Scientist: The target is a thioredoxin family protein from the Bacteroidota/Chlorobiota group.

Target sequence: MKNVAILGSGCSKCKVLEQRLQDLKAAHALDISVVKVTDLEQIISHGVMMTPGLVIDGQLKSVGTVPKDSQLLEWLKE

Starting nanobody, numbered sequentially along the chain: DVQLQASGGGSVQAGGSLRLSCVASQNVSIFSFLGWYRQVPGSQRERVALIEDDITTYAGSVEGRFTISRDNAKNSIYLQMNNLKPEDSAVYYCRAIGGGDYWGQGTQVTVSS

Every structure and effect here is a computed prediction, and none has been confirmed by experiment.

Scientist: The first round makes D54E in the binder's CDR2. What's its predicted effect on binding?

Colleague: Neutral. Asp54 only grazes the target's Gly10, and the longer glutamate finds no lasting partner, while binder Glu52 slips off target Gly8. The extra reach seems to offer nothing, so the parent sequence stays as it is.

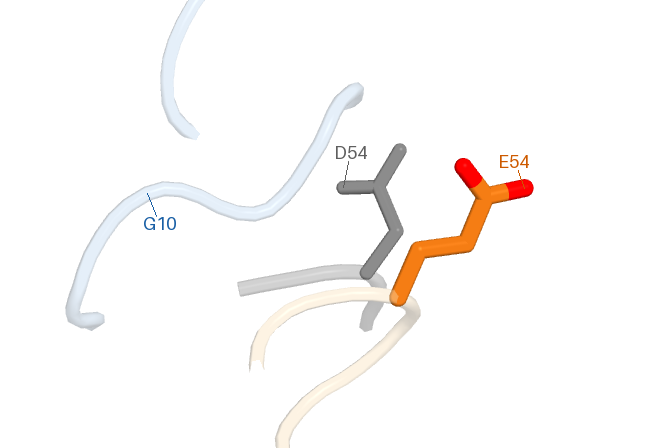
D54E beside target Gly10, with the old side chain in gray, the new one in orange and target residues in blue. These views use one predicted model apiece and draw its polar contacts as dashes; only those that persist from model to model count as bonds in the text.

Scientist: Would I97L, in CDR3, be preferred over the parent sequence for engaging the target?

Colleague: No, the parent is predicted to bind better. Ile97 rests against a hydrophobic patch formed by the target's Leu40, Ile44 and Met49, and the leucine variant cannot be placed with confidence. Leucine is the same size but branches farther from the backbone, so shape probably matters here as well as hydrophobicity.

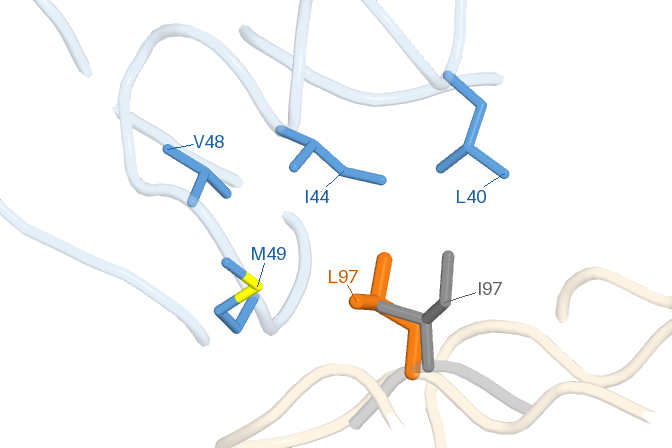
I97L with target Leu40, Ile44, Val48 and Met49.

Scientist: Relative to the parent sequence, is the CDR2 variant D53G a tighter or a looser binder?

Colleague: Tighter, by prediction, and it is carried forward. Asp53 lies against target Cys11 and hydrogen bonds to target Ser12, whereas glycine only brushes Gly10 and Cys11. But binder Asp54 now makes a backbone hydrogen bond with target Gly10 and a salt bridge with target Lys15, and binder Ser32 settles against target Thr51. Glycine's small size and flexibility may let the loop take up a position worth more than the lost contacts.

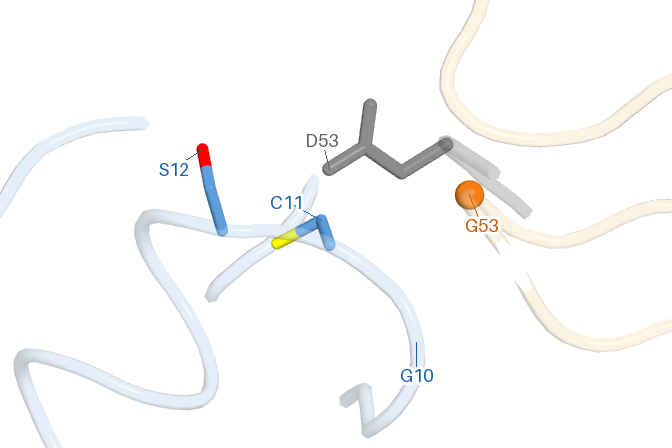
D53G with target Gly10, Cys11 and Ser12.

Scientist: Does R95V, at the base of CDR3, improve predicted binding?

Colleague: No, it makes it much worse. Arg95 forms a salt bridge with Glu41 on a target helix, and with valine no reliable binding mode emerges. A short, uncharged side chain cannot replace that pairing, which is a likely cause, though the arginine could also be supporting its own loop.

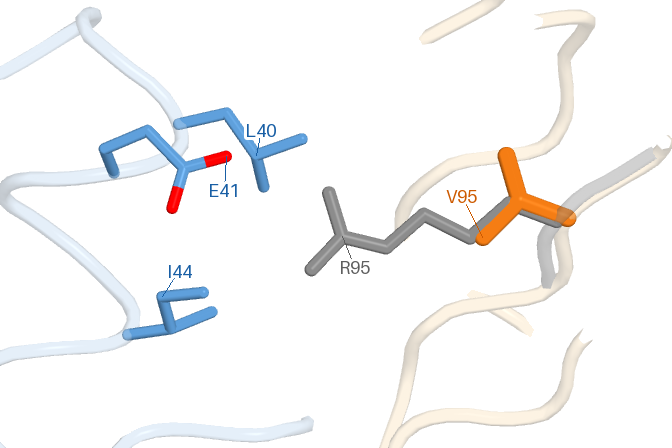
R95V laid onto the earlier design's pose, with target Leu40, Glu41 and Ile44.

Scientist: Is the CDR3 variant G99A/G100N expected to bind less or more avidly than the parent sequence?

Colleague: Far less avidly. In the parent, Gly99 makes a backbone-to-backbone hydrogen bond with target Met49, and Gly100 lightly touches the same residue. The variant's position on the target is uncertain. Glycine allows turns that other residues find costly, so the loop may no longer present its backbone to Met49, but the two substitutions cannot be judged separately.

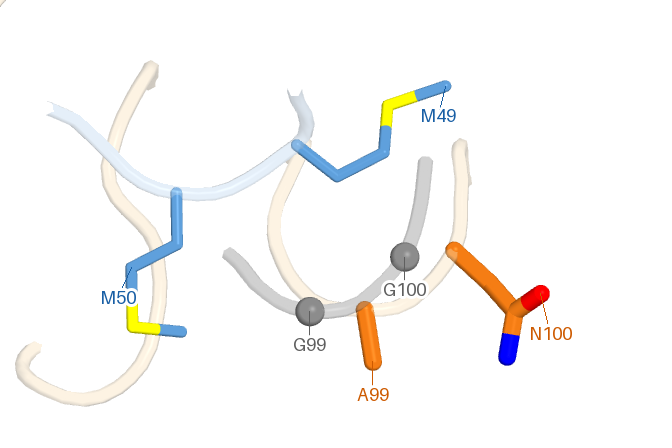
G99A/G100N with target Met49 and Met50.

Scientist: The next round pairs substitutions in CDR2 and CDR3, D54S/G99S. What's the predicted effect?

Colleague: Strongly negative, and no convincing complex is modelled. Serine at 54 lacks the charge that pairs with target Lys15, and serine at 99 puts a side chain where the backbone meets target Met49. Either could be responsible. Both variants that replace Gly99 fare badly, but each carries a second change.

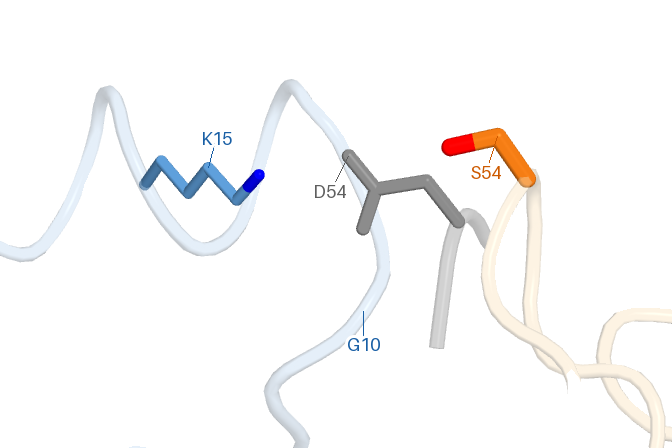
The D54S substitution with target Gly10 and Lys15.

Scientist: Would F33W/G100K, in CDR1 and CDR3, be preferred over the parent sequence?

Colleague: Yes, it is predicted to bind better, and both substitutions are carried forward. Phe33 contacts the target's Leu40 and Thr51, and the larger tryptophan keeps those while reaching Ile43 and Met49. Lys100, like the glycine before it, only skims target Met49. Elsewhere, binder Ile55 gains contact with target Ser9, while binder Gly98 loses a backbone hydrogen bond to target Met49 and binder Asp101 moves off that residue. Fuller coverage of the hydrophobic patch is a plausible explanation, though tryptophan is never tried without the lysine.

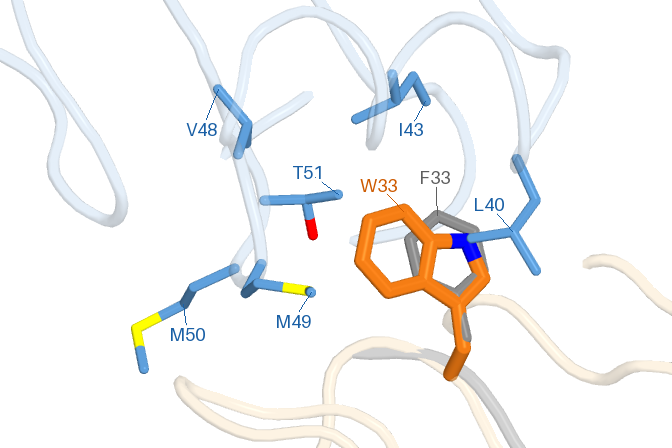
The F33W substitution with target Leu40, Ile43, Val48, Met49, Met50 and Thr51.

Scientist: Is S32N, in CDR1, a tighter or a looser binder than the new parent sequence?

Colleague: Looser, in the prediction. Ser32 sits against the target's Met50 and Thr51 and hydrogen bonds to both the backbone and side chain of Thr51. Asparagine keeps all of this, so the contacts don't explain the drop.

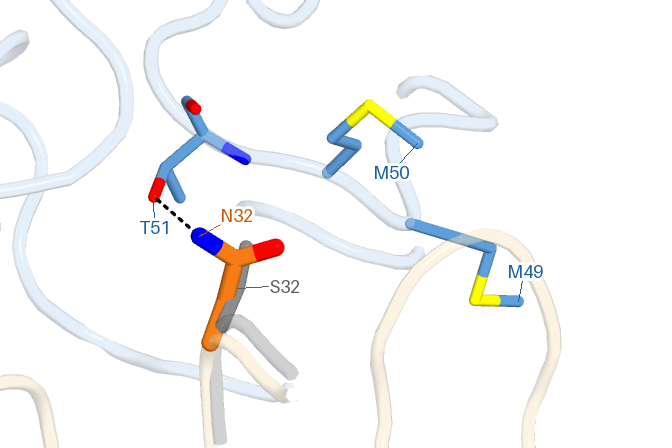
S32N with target Met49, Met50 and Thr51.

Scientist: Does S32E, at the same position, improve binding?

Colleague: No, it makes predicted binding worse. Glutamate still hydrogen bonds to target Thr51 but loses Met50. Binder Glu52 also lets go of target Gly8 and the backbone of Ser9 and Gly10, bonding to the Ser9 side chain instead. There are gains, a salt bridge from binder Arg47 to target Glu41 and contact between binder Asp101 and target Met49, but they apparently don't compensate. The longer side chain may shift how the nanobody sits.

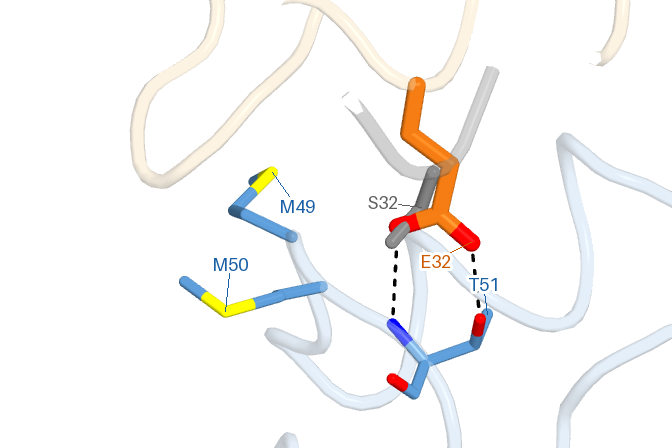
S32E with target Met49, Met50 and Thr51.

Scientist: Back in CDR3, does the I97W variant bind less or more avidly than the parent sequence?

Colleague: Far less avidly, according to the prediction. Ile97 now nestles against the target's Leu40 and Met49, and the tryptophan variant has no dependable placement. Its ring may be too bulky for a patch that binder Trp33 also occupies. Since leucine does worse too, the position seems to want isoleucine's particular shape.

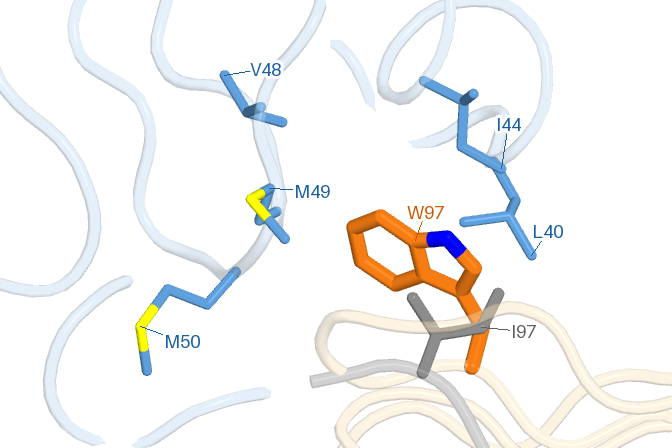
I97W with target Leu40, Ile44, Val48, Met49 and Met50.

Scientist: What's the predicted effect of I55L in CDR2?

Colleague: Neutral, so the parent sequence keeps isoleucine. Ile55 leans on the target's Ser9 and Gly10, while leucine hardly reaches them. That loop offers little hydrophobic surface, which may be why loosening this contact costs nothing evident.

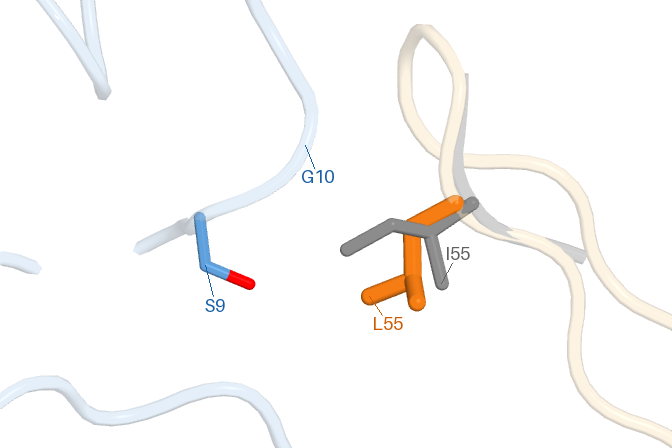
I55L with target Ser9 and Gly10.

Scientist: Would S32M, in CDR1, be preferred over the parent sequence?

Colleague: No, the parent is predicted to bind far better. Methionine touches target Met50 but cannot make serine's hydrogen bonds, and contact with Thr51 disappears. Binder Asp54 also loses its salt bridge to target Lys15, and binder Ile55 leaves target Ser9. All three larger residues at 32 do worse, and the nonpolar one does worst, suggesting a tight spot that needs a small hydrogen-bonding group.

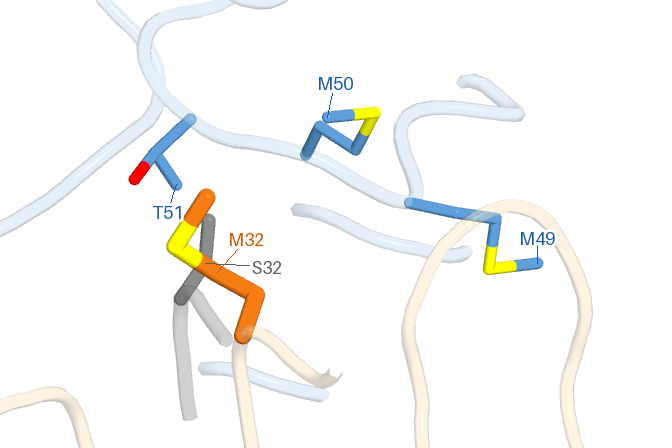
S32M with target Met49, Met50 and Thr51.

Scientist: Compared with the parent sequence, is the CDR2 variant E52R tighter or looser?

Colleague: Much looser, as modelled, with no trustworthy arrangement of the complex. Glu52 lies along the target's Gly8, Ser9 and Gly10 and hydrogen bonds to the backbone of the last two. A carboxylate suits a loop that exposes backbone NH groups. Arginine is longer, positively charged and a hydrogen bond donor itself, so it probably cannot fill that role.

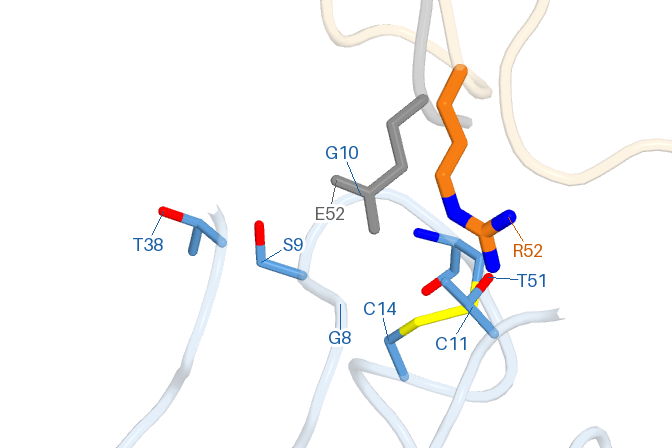
E52R laid onto the earlier design's pose, with target Gly8, Ser9, Gly10, Cys11, Cys14, Thr38 and Thr51.

Scientist: Does G98P, in CDR3, improve binding?

Colleague: No, predicted binding is far worse, and the nanobody has no well-defined place on the target. Gly98 makes only glancing contact with the target's Met49 and Met50, but it lies between binder Ile97 and Gly99, which both engage Met49. Proline restricts the backbone and removes its NH, so it may distort the loop that positions those neighbors.

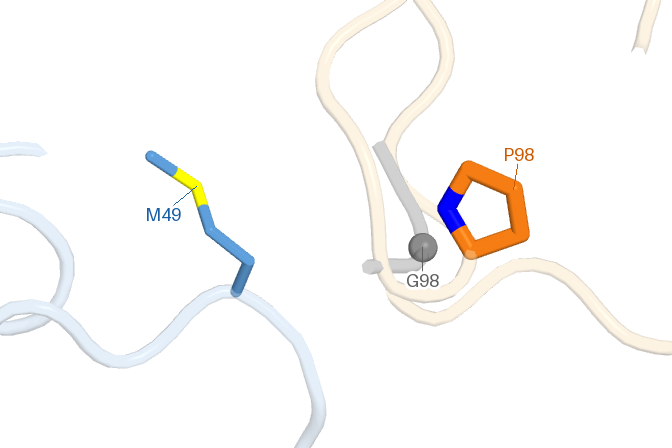
G98P with target Met49.

Scientist: And does S32G/G53S, spanning CDR1 and CDR2, bind less or more avidly than the parent sequence?

Colleague: It is expected to bind far less avidly, and its docking is unresolved. Glycine at 32 removes the hydroxyl that bonds to target Thr51. Serine at 53 puts a side chain back beside the target's Gly10 and Cys11, where removing one helped earlier. Both could hurt, and this round cannot separate them.

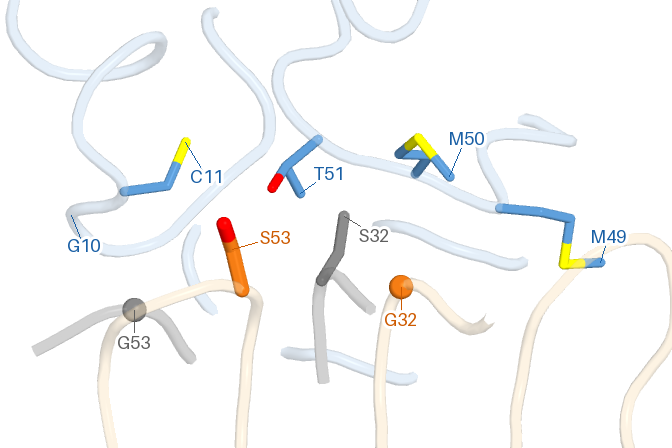
S32G/G53S with target Gly10, Cys11, Met49, Met50 and Thr51.

Scientist: What's the predicted effect of I55D, in CDR2?

Colleague: Positive, and it is carried forward. Where isoleucine simply rests on the target's Ser9 and Gly10, aspartate hydrogen bonds to Ser9 and keeps touching Gly10. Binder Asp101 regains target Met49, while binder Glu52 packs less against target Gly10 but retains its backbone hydrogen bonds. With leucine making no difference, the likely lesson is that this polar loop favors a hydrogen-bonding partner over a hydrophobic one.

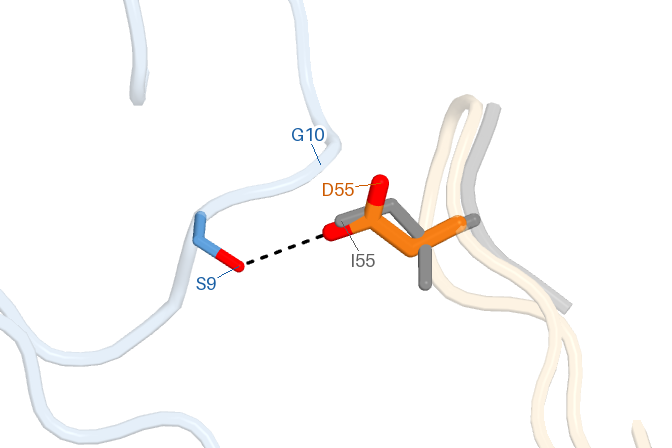
I55D with target Ser9 and Gly10.

Scientist: Which design comes out best overall?

Colleague: The one carrying F33W/D53G/I55D/G100K. It is predicted to bind far better than the starting nanobody, with moderate confidence in the modelled interface.

Final sequence: DVQLQASGGGSVQAGGSLRLSCVASQNVSIFSWLGWYRQVPGSQRERVALIEGDDTTYAGSVEGRFTISRDNAKNSIYLQMNNLKPEDSAVYYCRAIGGKDYWGQGTQVTVSS

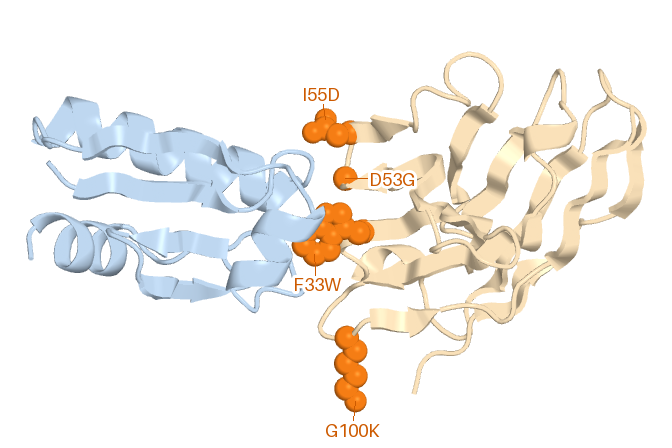
The whole final complex, with the target in pale blue, the binder in pale orange and the side chains that differ from the start as orange spheres.

Scientist: So what does this target want from a binder?

Colleague: Along the target's loop from Gly8 to Cys11, the predictions favor an acidic, flexible CDR2. Glu52 bonds to the loop's backbone, Asp55 to Ser9, and Asp54 to Gly10 and nearby Lys15, with Gly53 apparently letting them settle.

On the target's hydrophobic patch around Leu40, Ile43 and Met49, they favor well-fitted nonpolar side chains: Ile97 and Trp33, the latter supported only in company with Lys100. Binder Leu50 also covers target Leu40. At the target's Met50 and Thr51, they favor small, polar Ser32, and along the Met49 backbone, a pliable CDR3 with Gly98 and probably Gly99. Binder Arg95 is worth keeping too, although its salt bridge to target Glu41 is not among the final design's contacts.

The predictions argue against larger side chains at binder position 32, leucine or tryptophan at 97, charge reversal at 52, valine at 95 and proline at 98.